# Reading a nanobody interface on a bacterial Dabb family protein

The target was a bacterial Dabb family protein, possibly a single domain of it, and the binder was a nanobody (VHH).

Target sequence: MIRHIVSFQLLASDPAQRRAHSRELRDRLANLRDVDPGVADLEVFFDLGEDEKHWPVILVSTFSDREALERYQIHPRHRKVVAWMNDGVVAERVAVDYLLTPNIATI

Starting nanobody: EVQLQESGGGLVQAGGSLRLSCAASGRTSSIAVMGWFRQAPGKEREFVAEIILGNGNTYYADSVKGRFTISRDNAKNTVYLQMNSLKPEDTAVYYCAAKVRRRGKIDYWGQGTQVTVSS

Modelled complex:
């Protein structure tokens, strides 16, 4: 399985608008959970807001394999969310993809 | 490097209007957001208004909505703050601010211009 983590910085400076963009970003990303059967998990969290160096929004997602992650990224619904992000909402994003070790069932 | 120069501050009676200008110079192509903050004596600097340069979207603090308008001149790296129906509570030093796309914080500040609203 592959873990896909993305941190998002927001472009607006208005505190109220940053909160509104964070909520809409979460809602739009959460709607991508069902675009491919290989999306094992997809959750969005908000930073605690206590450190100005921290980025406000994080996506934590898990995919069955690399092919599932690729289908997710090229999916038309994902591309629509990215277009919205690029239209004055997200200033930058950084991502990490890494392999998860399989869970070993204990008997 | 970006330099920001405010102008248009002054003394005005309550109910009056002022127009602030902010000219940006230097490496301005990297600027993604321009806006205004203000600071009254003994208070923290607060957000007033901003414009997203890529799409023209504007955002305002609740305290100024309907009274203040931010705009830009596309041919000049200049933004304006039209302040109508001014109140004594609007008295502050107004700072022009600019943000580069990759940052969550304001990257550049102007020197500030005083706005004083008399009752």

The site centered on the target's Leu11 to Asp14 loop, with helix residues Gln17 and Arg18 nearby, a second loop at Asp87 and Gly88, and a strand carrying Ala91 and Glu92. Numbering runs sequentially along each chain rather than by an antibody scheme.

All structures and outcomes here were computed, and none was measured. Each mutant was built on the baseline, meaning the best design so far, and compared with it. Substitutions always refer to the binder.

## 1. Y59K+K99Q+R101T

With Y59K+K99Q+R101T, predicted binding weakened sharply. In the baseline, Tyr59 in CDR2 lay against target Ala12 and Gln17. In CDR3, Lys99 hydrogen-bonded to target Ser13 and the backbone of Leu11 and Ala12, while Arg101 bonded to the target's Val90 backbone.

The mutant could not be placed reliably. Removing the like charge near target Arg18 evidently did not make up for disturbing these contacts, though no single substitution could be blamed.

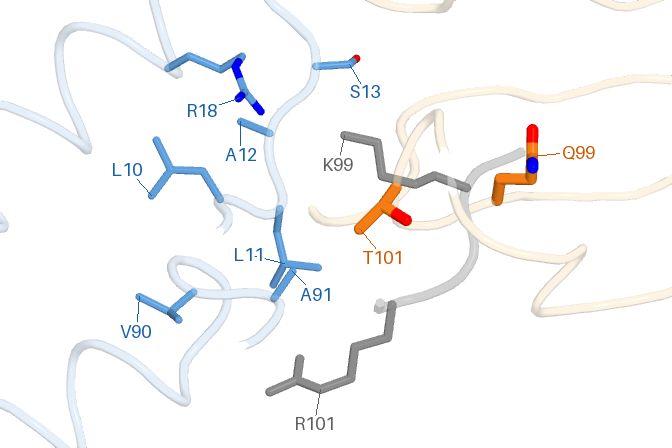
K99Q and R101T near target Leu11, Ala12, Ser13, Arg18 and Val90, with old side chains gray, new ones orange and target residues blue. Here and below, any dashes link polar atoms that lie close in one sampled model; the text counts only contacts that most of the models share.

## 2. E50L+R101I+G104L

For the E50L+R101I+G104L variant, the modelled interface bound far worse. Glu50 in CDR2 had nestled against target Ala12 and Ser13, hydrogen-bonding to the Ser13 side chain and the backbone of Ser13 and Asp14. Gly104 in CDR3 had only grazed target Gln9 and Arg18.

No dependable pose emerged. A leucine side chain cannot accept hydrogen bonds, which made E50L a plausible culprit, but the two CDR3 substitutions may have contributed.

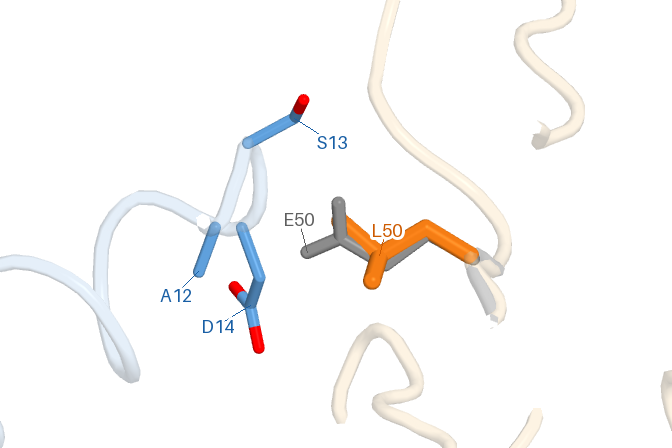
E50L beside target Ala12, Ser13 and Asp14, with the mutant laid onto the baseline pose.

## 3. Y59L

After Y59L, the binder showed a large loss in predicted affinity, and its position on the target became uncertain. This substitution isolated the tyrosine that rested on target Ala12 and Gln17. Leucine is hydrophobic but shorter and branched, so the site probably needed the ring's flat face or reach.

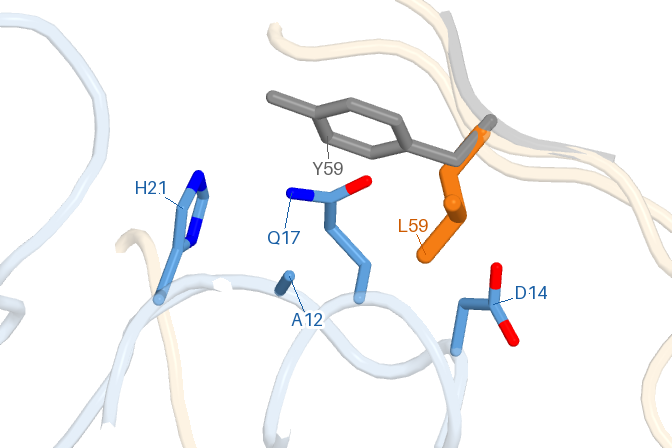
Y59L near target Ala12, Asp14, Gln17 and His21, with the mutant overlaid on the baseline pose.

## 4. V33T

The V33T variant was expected to bind about as tightly as the baseline. Threonine has nearly the shape of valine, and this CDR1 position stayed against target Leu11. Binder Ala32 picked up contact with Leu11 and Tyr59 with target Asp14, while Glu50 lost its bond to the Asp14 backbone. The added hydroxyl seemed tolerable but offered no advantage, so Val33 stayed.

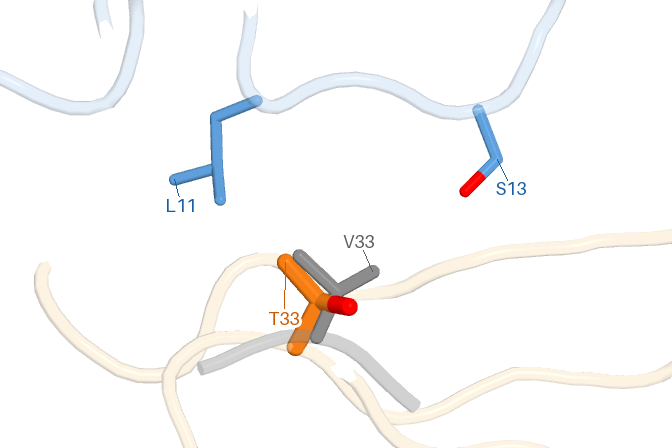
V33T beside target Leu11 and Ser13.

## 5. R103G

The next substitution was R103G, and the computed outcome was an improvement. Arg103 in CDR3 had only brushed target Gln9 and Leu10. Glycine did much the same, adding a faint touch on target Ala91.

These contacts did not explain the gain. Dropping a long, underused side chain may have let the loop settle more comfortably. R103G was carried forward.

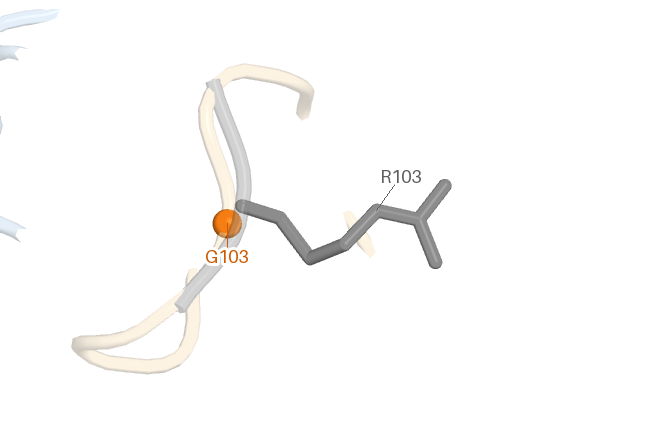
R103G, with no target residue close enough to be drawn.

## 6. V33A

With V33A, predicted binding weakened. Valine had pressed against target Leu11, whereas alanine scarcely reached it. Binder Glu50 also lost its bond to the target's Asp14 backbone, and Arg101 lost its packing on target Ala91. Since threonine had been tolerated, position 33 appeared to need enough bulk to meet the leucine.

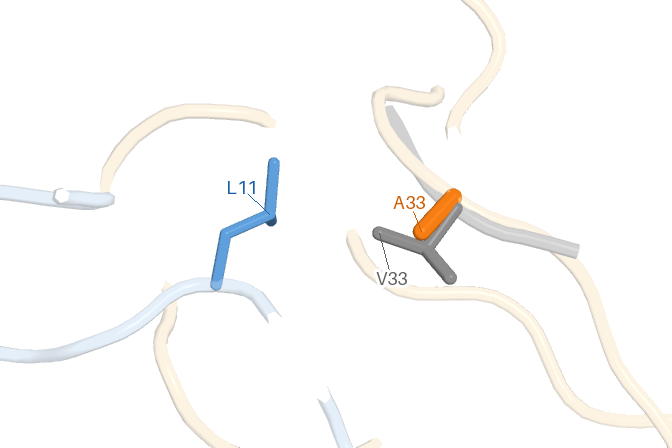
V33A beside target Leu11.

## 7. A32G+G54I+K105G

For the A32G+G54I+K105G variant, the modelled interface bound worse. In CDR1, Ala32 had contacted target Leu11, and glycine did not. Ile54 in CDR2 added light touches on target Asn86 and Gly88, while K105G in CDR3 removed a marginal contact with target Glu52.

Binder Tyr59 gained target Asp14, but Lys99 lost its bond to target Ser13 and Arg101 came off target Ala91. The losses apparently outweighed the gains, and the baseline stood.

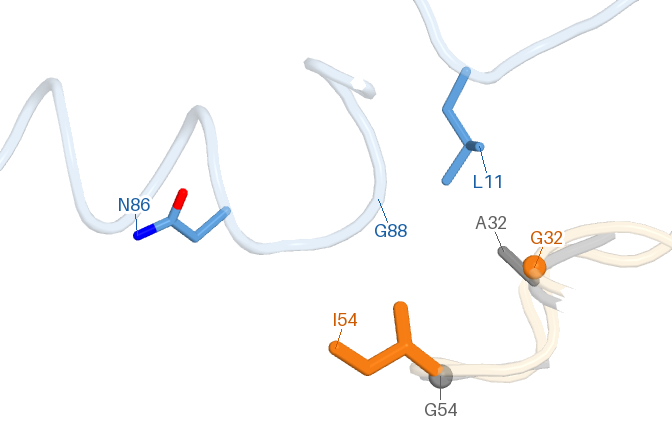
A32G and G54I with target Leu11, Asn86 and Gly88.

## 8. G54I+K105G+D107K

After G54I+K105G+D107K, the binder showed a gain in predicted affinity. Ile54 again skimmed target Asn86 and Gly88, and Gly105 made no lasting contact. Position 107 in CDR3 had no stable target contact as either aspartate or lysine. Binder Tyr59 gained target Asp14 and the Gly103 backbone bonded to target Glu92, although Arg101 lost its packing on target Ala91.

Unlike mutant 7, this one kept Ala32 and the Lys99 bond to target Ser13, and it reversed the charge at 107. Any of these differences could have mattered. All three substitutions entered the baseline.

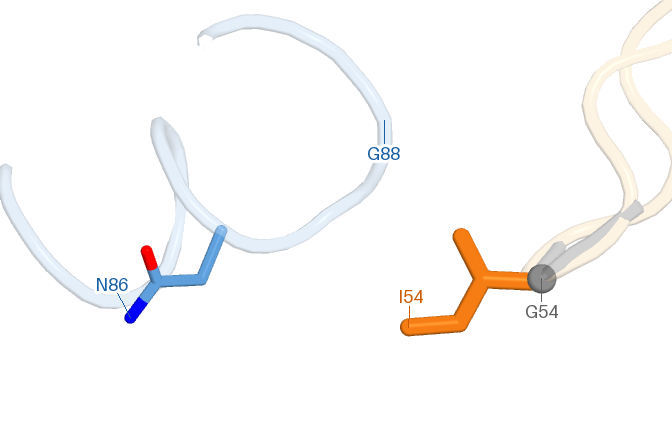
G54I beside target Asn86 and Gly88.

## 9. E50N

The E50N variant was expected to bind far more weakly, and it had no reliable pose. Asparagine can hydrogen-bond, but it is shorter than glutamate and uncharged. The target's Ser13 hydroxyl and the backbone at Ser13 and Asp14 probably needed a carboxylate at the right distance, which also fitted the result with leucine in mutant 2.

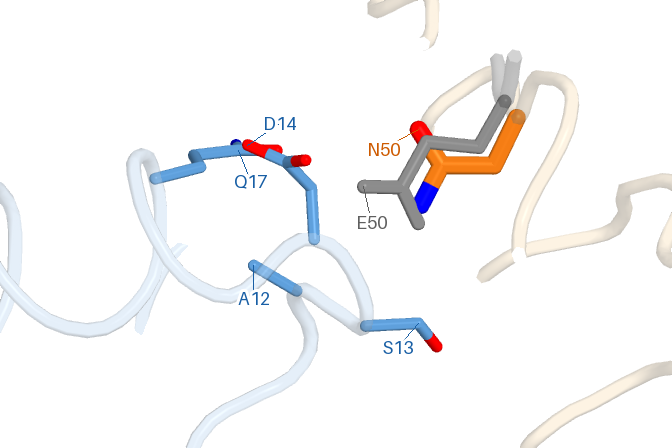
E50N near target Ala12, Ser13, Asp14 and Gln17.

## 10. A32G

A32G was then tested alone, and the computed outcome was essentially no change. Contact between position 32 and target Leu11 faded, and binder Lys99 lost its bond to target Ser13. In exchange, binder Ile52 met Leu11, framework Phe37 met Ser13, and Arg102 formed a backbone-to-backbone bond with target Ala91. This looked like an even trade, and the baseline kept Ala32.

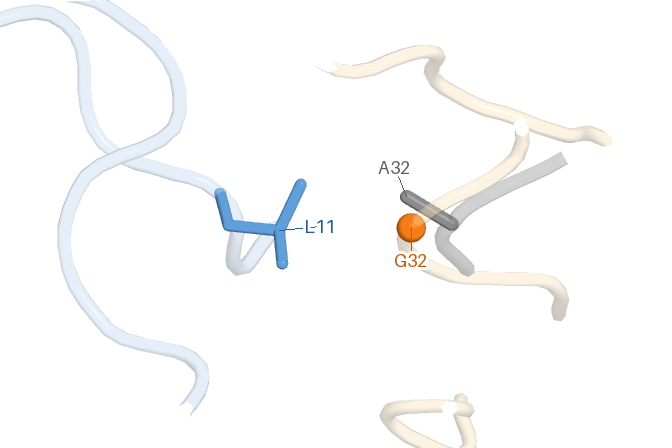
A32G beside target Leu11.

## 11. Y59S

With Y59S, predicted binding weakened. Tyrosine had spanned target Ala12, Asp14 and Gln17, but serine reached only Asp14. A new contact between binder Ile52 and target Gly88 did not compensate. As with leucine, the likely problem was losing the broad ring, which a hydroxyl alone could not replace.

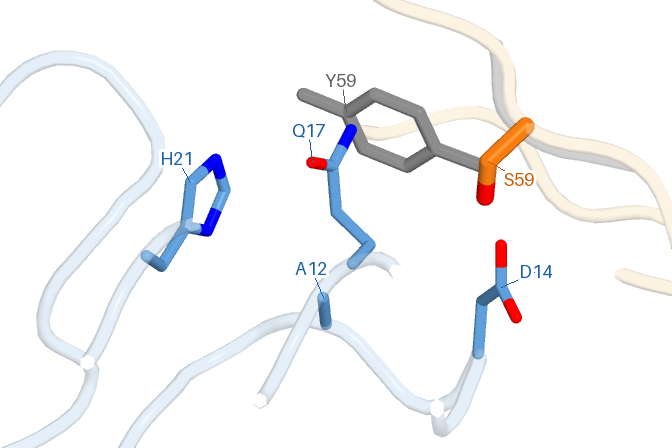
Y59S near target Ala12, Asp14, Gln17 and His21.

## 12. E50K

For the E50K variant, the modelled interface bound far worse, with no trustworthy placement. Lysine put a positively charged hydrogen-bond donor where glutamate had accepted bonds from target Ser13 and Asp14. Together with asparagine and leucine, this suggested a specific need for the acidic side chain.

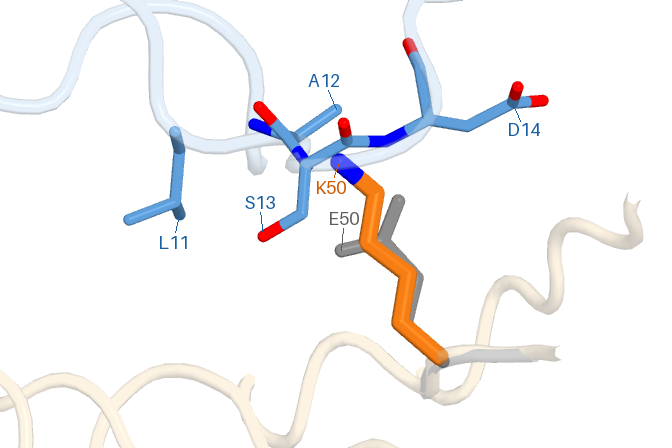
E50K near target Leu11, Ala12, Ser13 and Asp14, with the mutant superimposed on the baseline pose.

## 13. N55D+Y59W+G103N

After N55D+Y59W+G103N, the binder showed a large loss in predicted affinity. Asn55 in CDR2 had hydrogen-bonded to both the side chain and backbone of target Asp87. Tyr59 had covered target Ala12, Asp14 and Gln17, and the Gly103 backbone had bonded to target Glu92.

The mutant's pose was too uncertain to read. Aspartate could have repelled Asp87, tryptophan could have been too large, and asparagine could have restricted CDR3, but these possibilities were not separated.

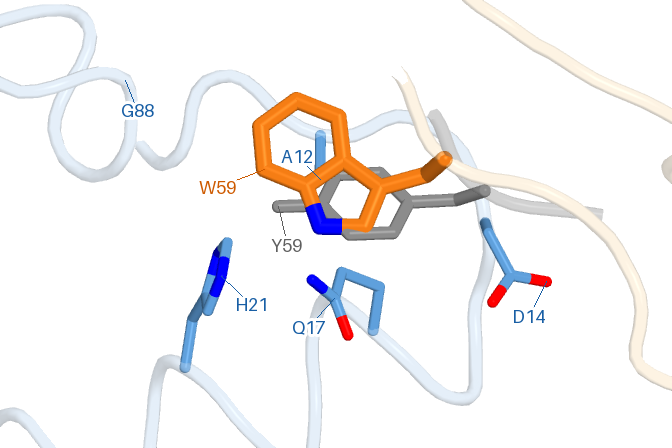
Y59W near target Ala12, Asp14, Gln17, His21 and Gly88.

## 14. A32G+R101L+I106K

The A32G+R101L+I106K variant was expected to bind more tightly than the baseline. Arg101 had been only just touching target Ala91, whereas Leu101 packed against target Leu11, a good hydrophobic match. Gly32 loosened its contact with Leu11, and I106K in CDR3 gave up a faint contact with target Ser13.

As with A32G alone, binder Phe37 and Ile52 gained contacts and Lys99 lost its Ser13 bond. Here Lys99 also bonded to the target's Leu10 backbone. Because A32G alone had been neutral, the gain probably involved the other substitutions. Leu101 offered the clearest rationale, but it was not isolated from I106K. All three were carried forward.

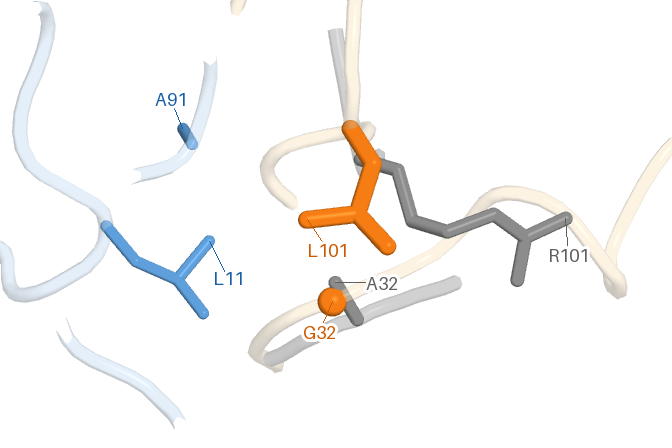
R101L and A32G with target Leu11 and Ala91.

## 15. I52S+N55S+G105S

The next combination was I52S+N55S+G105S, and the computed outcome was a steep decline. In CDR2, Ser52 gave up isoleucine's packing on target Leu11 and merely grazed target Gly88. Ser55 touched target Asp87 without asparagine's hydrogen bonds. Binder Glu50 lost its bond to the target's Asp14 backbone, and Tyr59 came off target Ala12 and Asp14.

Ser105 did bond to target Gln9 and the Lys53 backbone, and binder Ile54 settled against target Asp87 and Gly88. These additions apparently could not pay for the weakened grip on the central loop and Asp87.

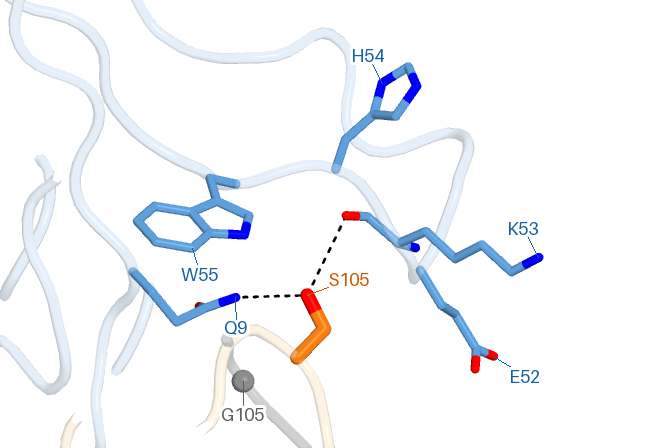
G105S with target Gln9, Glu52, Lys53, His54 and Trp55.

## 16. N55S+Y59N+G104S

With N55S+Y59N+G104S, predicted binding weakened greatly. Ser55 again lacked the bonds to target Asp87. Asn59 kept contact with target Asp14 and Gln17 but lost Ala12, which binder Ile52 now touched, and Glu50 lost its bond to the target's Ser13 side chain.

Ser104 preserved the backbone bond that glycine had made to target Glu92. The CDR2 substitutions were therefore the likelier causes, although none was isolated.

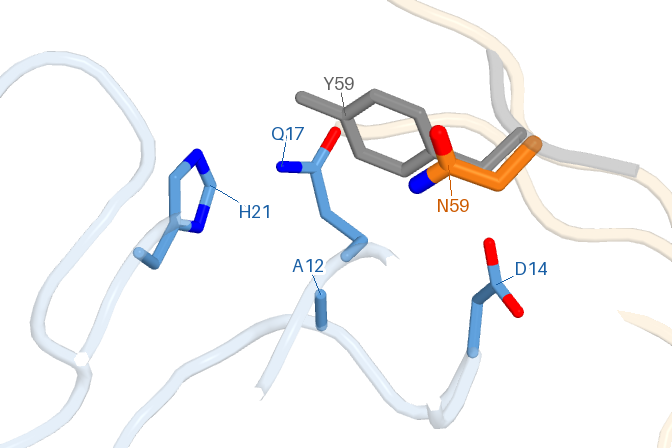
Y59N near target Ala12, Asp14, Gln17 and His21.

## The resulting design

The best design overall was mutant 14, carrying A32G+G54I+R101L+R103G+K105G+I106K+D107K. It had a confidently modelled interface and was predicted to bind far better than the starting nanobody.

Final sequence: EVQLQESGGGLVQAGGSLRLSCAASGRTSSIGVMGWFRQAPGKEREFVAEIILINGNTYYADSVKGRFTISRDNAKNTVYLQMNSLKPEDTAVYYCAAKVLRGGGKKYWGQGTQVTVSS

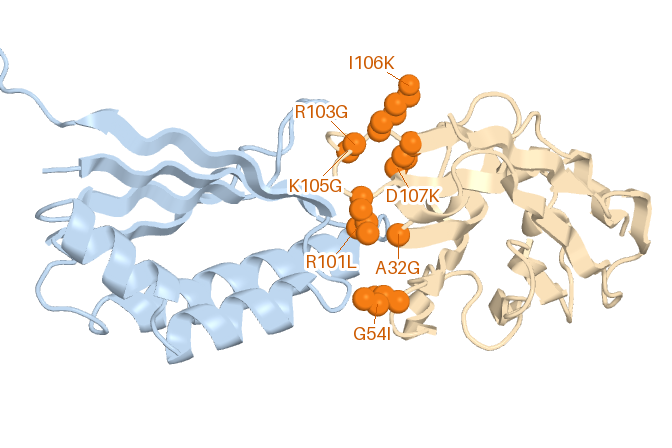
The whole final complex, with the target pale blue, the binder pale orange and side chains that differ from the start as orange spheres.

## What this target wants from a binder

The predictions favored a close polar and shape match to the target's Leu11 to Asp14 loop. Binder Glu50 supplied a carboxylate for Ser13 and the neighboring backbone, and Tyr59 laid a ring across Ala12, Asp14 and Gln17. Framework Phe37 and Phe47 added packing around Ser13. Target Leu11 was best served by a hydrophobic surround of binder Val33, Ile52 and Leu101, with threonine tolerated at 33.

The favored designs also kept Lys99 bonded to the loop's backbone and Asn55 bonded to target Asp87, though neither was tested alone. Target Ala91 and Glu92 were engaged largely through the CDR3 backbone at positions 102 to 104, with glycine preferred over arginine at 103.

The predictions argued against replacing Glu50 or Tyr59 and against shrinking Val33 to alanine. Less directly, they discouraged serine at 52 or 55, an acid facing target Asp87, and trading central contacts for hydrogen bonds at the edge of the site.